Researcher: The target is the BRCT domain of DNA ligase from Chlamydia felis, and the binder is a nanobody.
Target sequence: RASASCQGKTFVITGSLEKMTRSEAEASIRNCGGKVGSSVSKSINYLVVGKDPGSKLKKAQELQIPILNESDLLKILYPN
Starting nanobody: EVQLVESGGGLVQAGGSLRLSCVASGIISSDDIMAWYRQPPGNERDWVATIGPRRTVYADSVKGRFTVSRDNAKNTLYLQMNSLEPEDTATYYCWDLDRRIWGQGTLVTVSS
Every pose and every outcome we discuss is a structure prediction model's estimate; no assay has measured any of this binding. The first variant carries two edits, R55S in CDR2 and W95R in CDR3. What do the old residues do?

Modeller: In the starting design, R55 hydrogen-bonds to the target's N31 and to the backbone of its S28 and L77, and packs against N31, C32 and Y78. W95 hydrogen-bonds to the backbone of the target's K19. With both edits, the modelled interaction gets weaker, so the starting design remains the working design. S55 keeps only marginal contact, while R95 retains the bond to K19's backbone. Serine is probably too short to replace arginine's reach, though the paired edits can't be separated.

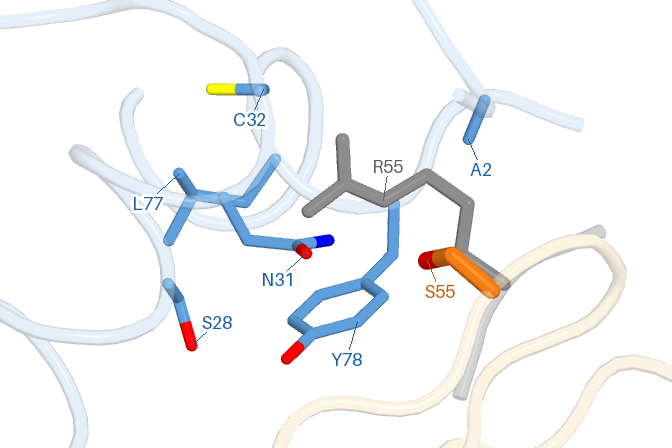
The R55S edit near target residues A2, S28, N31, C32, L77 and Y78, with the old side chain gray, the new one orange and the target blue. The close-ups each come from a single predicted structure, whose polar contacts are dashed; the text goes by what most predictions agree on, which may be fewer bonds.

Researcher: What about R55N with G52R, both in CDR2?

Modeller: R55 has the contacts just described, and G52 only grazes the target's Y78. This variant is far inferior by the score, and the working design stands. The model finds no placement it trusts, so there are no new contacts to read. One plausible reason is bulk: arginine is much larger than the glycine it replaces. Asparagine is also shorter than R55, and either edit could be responsible.

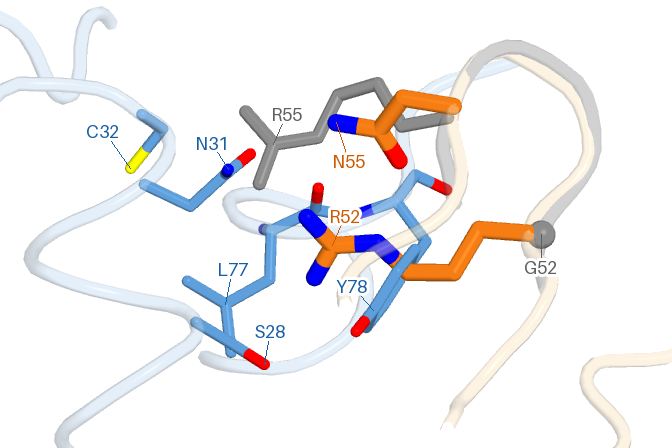
The R55N and G52R edits, with the variant laid onto the working design's pose, near target residues S28, N31, C32, L77 and Y78.

Researcher: Next is a smaller change at the same glycine, G52N, together with R100L in CDR3.

Modeller: R100 forms a salt bridge with the target's E18. By the score, the pair is inferior by a wide margin, and nothing is carried forward. Again the pose can't be trusted. Leucine has no charge to offer E18, which probably hurts, but G52N may share the blame.

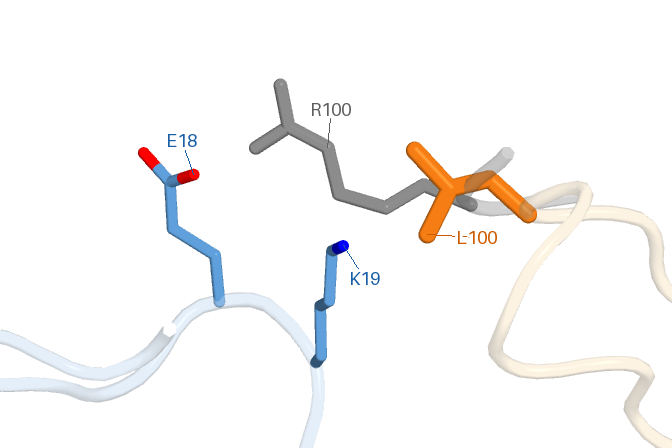
The R100L edit near target residues E18 and K19.

Researcher: Suppose position 55 stays positively charged: R55K, with V57E beside it in CDR2.

Modeller: V57 packs against the target's A27, S28, N31 and Y78, next to R55's network of hydrogen bonds. The modelled interaction gets much weaker, and the working design is unchanged. The nanobody settles in a different pose, where neither K55 nor E57 holds steady contact. Keeping the positive charge at 55 is evidently not enough in this pairing. Putting a charged glutamate where valine packed may also disfavor the original pose.

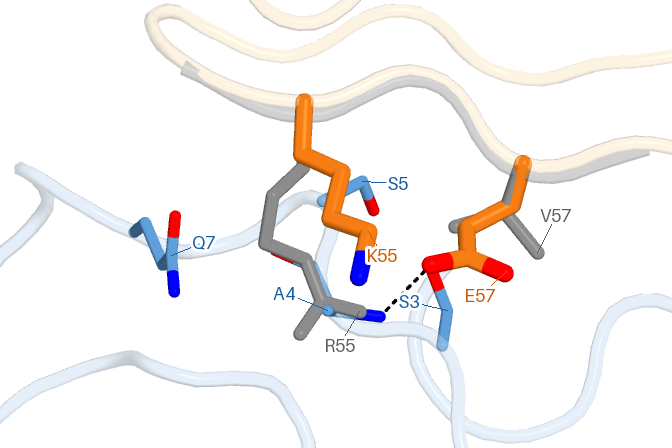
The R55K and V57E edits, with the old binder laid onto the new pose, near target residues S3, A4, S5 and Q7.

Researcher: Then try a neutral polar residue there: V57N, with P53M, also in CDR2.

Modeller: P53 packs against the target's Y78 and N80, and V57 makes the contacts just listed. This variant is superior by the score and becomes the working design. N57 hydrogen-bonds to the target's S28, N31 and Y78, while M53 packs on N80 alone. Asparagine's polar side chain likely suits this polar patch better than valine does, though P53M may contribute. There is a cost: the salt bridge between the binder's D98 and the target's K19 disappears.

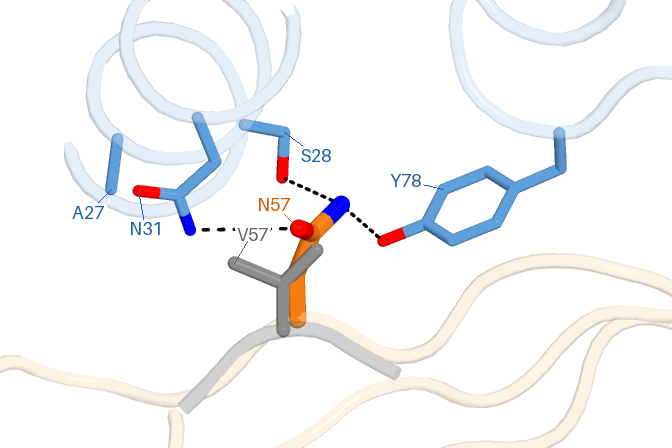
The V57N edit near target residues A27, S28, N31 and Y78.

Researcher: Now a single edit in CDR3, L97Y.

Modeller: L97 packs only against the target's K19. With tyrosine, the modelled interaction gets stronger, and L97Y joins the working design. Y97 packs against K19, M20, E24 and L74 and hydrogen-bonds to E24. The D98–K19 salt bridge returns, while T50 in CDR2 gives up its own bond to E24. Tyrosine probably helps by pairing a broad ring with a polar hydroxyl.

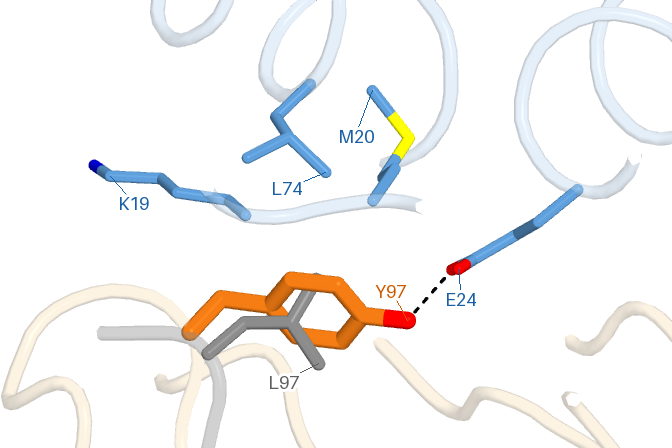
The L97Y edit near target residues K19, M20, E24 and L74.

Researcher: Would a larger aromatic do better? The variant is Y97W with R100K.

Modeller: Y97 has the contacts just described; R100 bridges to the target's E18 but also sits close to the like-charged K19. The pair is inferior by the score, so both residues stay as they were. W97 still packs on K19, M20 and L74 but loses the bond to E24, and K100 has no steady contact. The D98–K19 salt bridge goes too. Tryptophan adds size without tyrosine's hydroxyl, a likely handicap here, but R100K clouds the comparison.

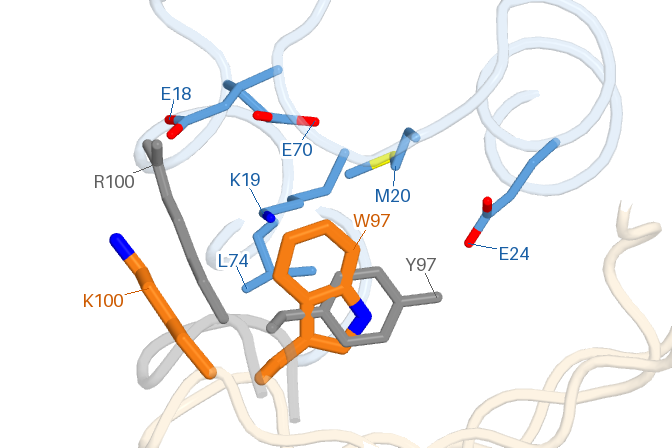
The Y97W and R100K edits near target residues E18, K19, M20, E24, E70 and L74.

Researcher: Back to CDR2, with R55M alone.

Modeller: In the current working design, R55 hydrogen-bonds to the backbone of the target's L77 and packs on L77 and P79. Methionine makes the modelled interaction weaker, and R55 is retained. M55 packs against R1, Y78 and P79, so contact isn't lacking. What it can't do is replace arginine's hydrogen bond, which is the probable reason.

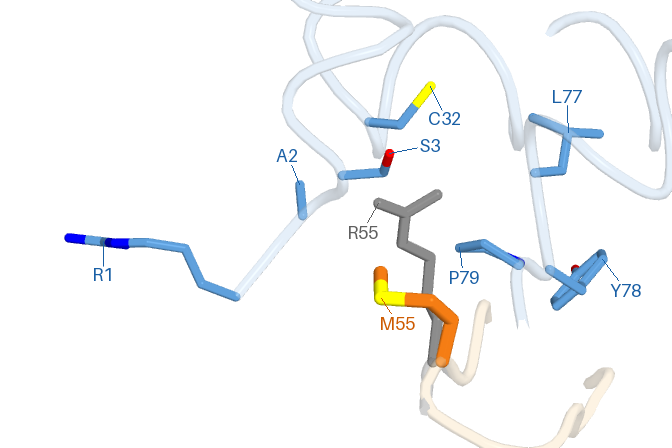
The R55M edit near target residues R1, A2, S3, C32, L77, Y78 and P79.

Researcher: What if position 97 carries a negative charge? That is Y97E, paired with Y58L in CDR2.

Modeller: Y97 packs on four target residues and bonds to E24, whereas Y58 makes only slight contact with N31. The variant is far inferior by the score, and the working design holds. No reliable pose emerges. Glutamate would bring a negative charge towards the target's own E24, so repulsion is a reasonable suspicion, with Y58L as a possible accomplice.

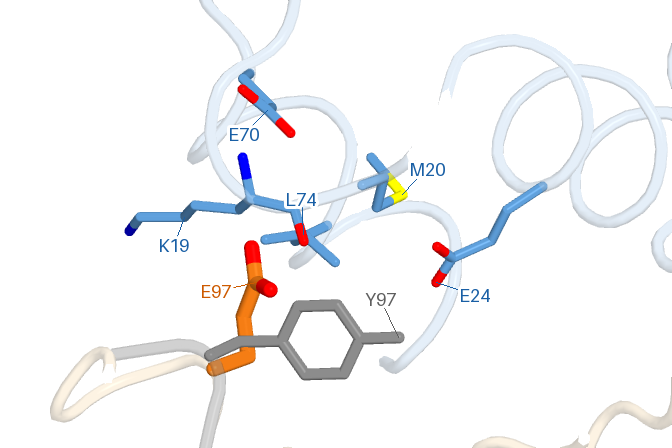
The Y97E edit, with the variant laid onto the working design's pose, near target residues K19, M20, E24, E70 and L74.

Researcher: CDR1 hasn't been touched yet. Take I33F with D31S.

Modeller: I33 packs against the target's L74 and Y78; D31 has only marginal contact with N80. The modelled interaction becomes much weaker, and neither edit is kept. F33 holds on to Y78 but loses L74, and S31 has no steady contact. Phenylalanine's larger, differently shaped side chain may fit less well, but these small changes don't explain so large a drop.

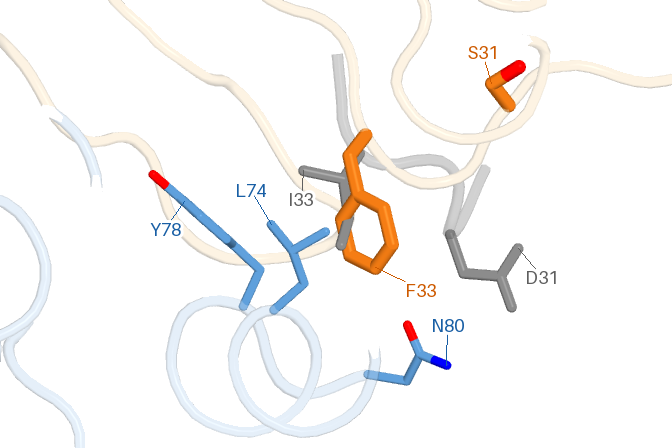
The I33F and D31S edits near target residues L74, Y78 and N80.

Researcher: Y97F on its own removes just the hydroxyl. How much does that matter?

Modeller: Y97 uses both its ring and a hydrogen bond to the target's E24. Phenylalanine proves far inferior by the score, so tyrosine stays in the working design. F97 still packs on K19, M20 and L74, but the E24 bond is gone, as are W95's bond to K19's backbone and the D98–K19 salt bridge. Since this is the only edit, the loss traces to the missing hydroxyl, probably through that bond and the neighbouring contacts.

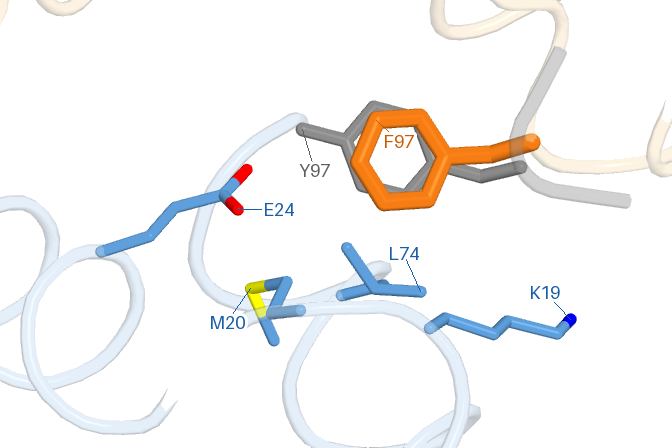
The Y97F edit near target residues K19, M20, E24 and L74.

Researcher: Now tyrosine at position 55: R55Y, with D31K in CDR1.

Modeller: R55 bonds to the backbone of the target's L77 and packs on L77 and P79, while D31 barely meets N80. Together the edits are superior by the score, and both enter the working design. Y55 packs against R1, A2, S3 and P79, and K31 packs on N80. The neighbouring T56 gains hydrogen bonds to the backbone of R1 and A2. Tyrosine's broad aromatic face plausibly makes up for the lost arginine bond, though D31K may deserve some credit.

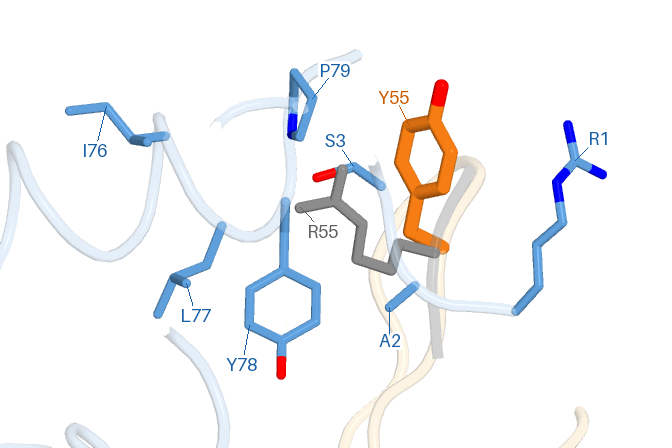
The R55Y edit near target residues R1, A2, S3, I76, L77, Y78 and P79.

Researcher: Next in CDR2 are G52L and R54K.

Modeller: G52 just grazes the target's Y78. R54 hydrogen-bonds to the backbone of N80 and packs on it. This change makes the modelled interaction much weaker, and the working design is kept. The model commits to no pose. Leucine's added bulk at a glycine position is one likely problem; R54K can't be ruled out as another.

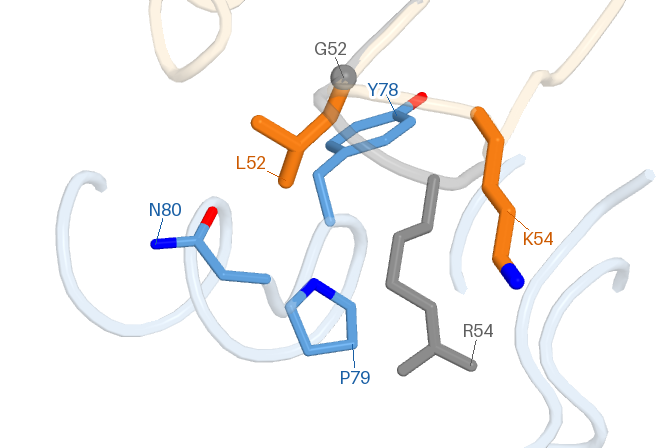
The G52L and R54K edits, with the variant laid onto the working design's pose, near target residues Y78, P79 and N80.

Researcher: In CDR3, D98E keeps the negative charge, while R100A removes a positive one.

Modeller: D98 forms a salt bridge with the target's K19. R100 now packs on K19 despite their like charges, with no bridge to E18. Even so, the variant is far inferior by the score, and both original residues remain. With no dependable pose, the contacts don't say why. Glutamate's extra length or alanine's lost packing could each matter.

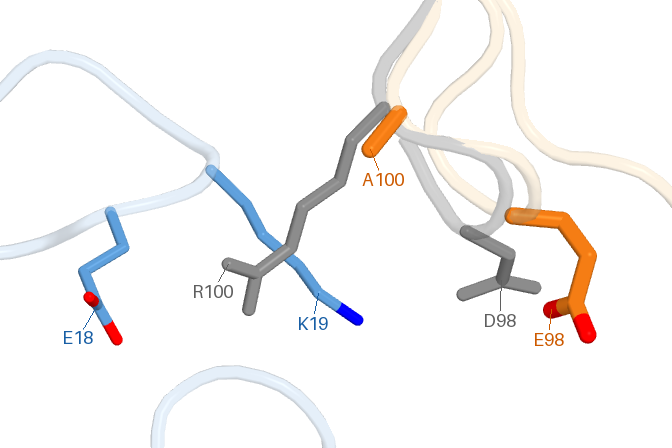
The D98E and R100A edits, with the variant laid onto the working design's pose, near target residues E18 and K19.

Researcher: And Y97I, a greasy side chain without a ring?

Modeller: Y97 still packs on K19, M20, E24 and L74 and bonds to E24. Isoleucine leaves the modelled interaction much weaker, and Y97 is kept. The pose can't be trusted. Isoleucine lacks both the aromatic ring and the hydroxyl, which probably accounts for the loss.

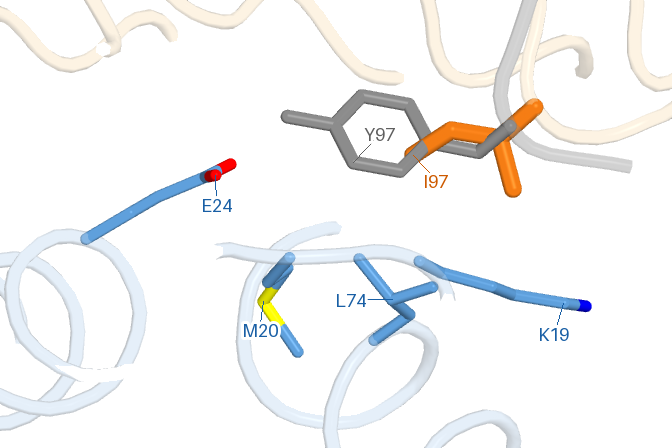
The Y97I edit, with the variant laid onto the working design's pose, near target residues K19, M20, E24 and L74.

Researcher: Does the hydroxyl matter at position 55 as well? The variant is Y55F with N57S.

Modeller: Y55 packs on the target's R1, A2, S3 and P79; N57 packs on S28 and Y78 and hydrogen-bonds to N31 and Y78. The result is far inferior by the score, with no change to the working design. F55 keeps A2 and P79 only, S57 loses the bond to N31, and T56's bonds to R1 and A2 vanish. Both edits trim polar groups, a likely weakness, but the hydroxyl at 55 isn't tested alone.

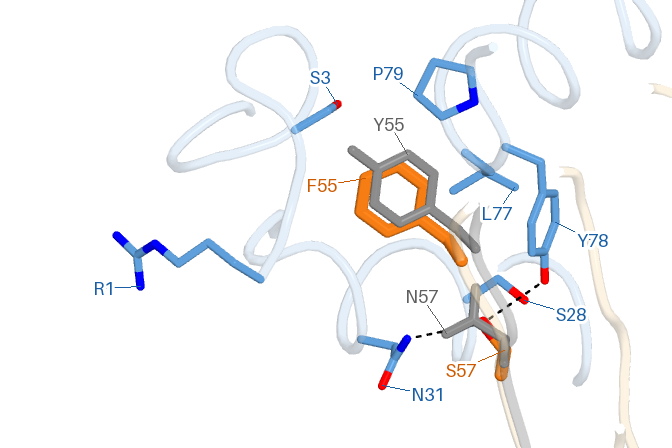
The Y55F and N57S edits near target residues R1, S3, S28, N31, L77, Y78 and P79.

Researcher: Then Y55T, which keeps a hydroxyl but drops the ring, with D98Q.

Modeller: Y55 covers R1, A2, S3 and P79, and D98 bridges to K19. The modelled interaction gets much weaker, so the working design stands. T55 packs only on Y78, and Q98 has no steady contact. Threonine is small and glutamine uncharged, so lost packing and a lost salt bridge are both probable causes.

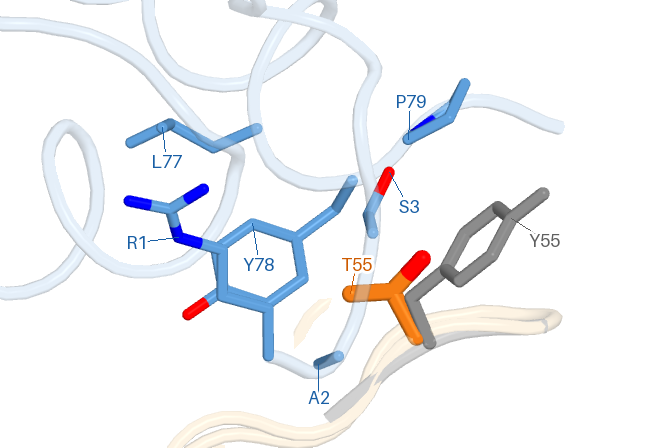
The Y55T edit near target residues R1, A2, S3, L77, Y78 and P79.

Researcher: Which design comes out best overall?

Modeller: It is the one carrying D31K, P53M, R55Y, V57N and L97Y, and it is far superior to the starting design by the score.
Final nanobody: EVQLVESGGGLVQAGGSLRLSCVASGIISSKDIMAWYRQPPGNERDWVATIGMRYTNYADSVKGRFTVSRDNAKNTLYLQMNSLEPEDTATYYCWDYDRRIWGQGTLVTVSS

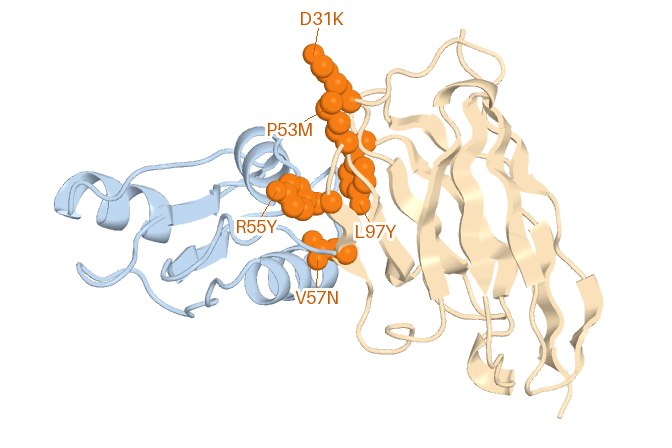
The whole final complex, with the target pale blue, the binder pale orange and the side chains that differ from the start shown as orange spheres.

Researcher: What does this target want from a binder?

Modeller: The predictions favor a tyrosine at 97 most clearly: its ring packs around K19, M20 and L74 while its hydroxyl reaches E24. Phenylalanine and isoleucine fail there as single edits, and tryptophan and glutamate fail in pairs.

At 55, they favor a broad aromatic with a hydroxyl, set against R1, A2, S3 and P79. Arginine is a workable second choice and beats methionine directly. Serine, asparagine, lysine, phenylalanine and threonine all lose, but always alongside another edit.

At 57, a polar, uncharged asparagine suits S28, N31 and Y78; glutamate and serine fare badly in pairs. An aspartate at 98 answers K19's positive charge, and R54 holds N80's backbone. I33 fits against L74 and Y78. Keeping R100 also looks prudent, since leucine, lysine and alanine all accompany losses.

The thing to avoid is a side chain at G52: arginine, asparagine and leucine each coincide with a large predicted drop, though never alone. The support for K31 and M53 is equally tentative, because each arrives with a partner edit.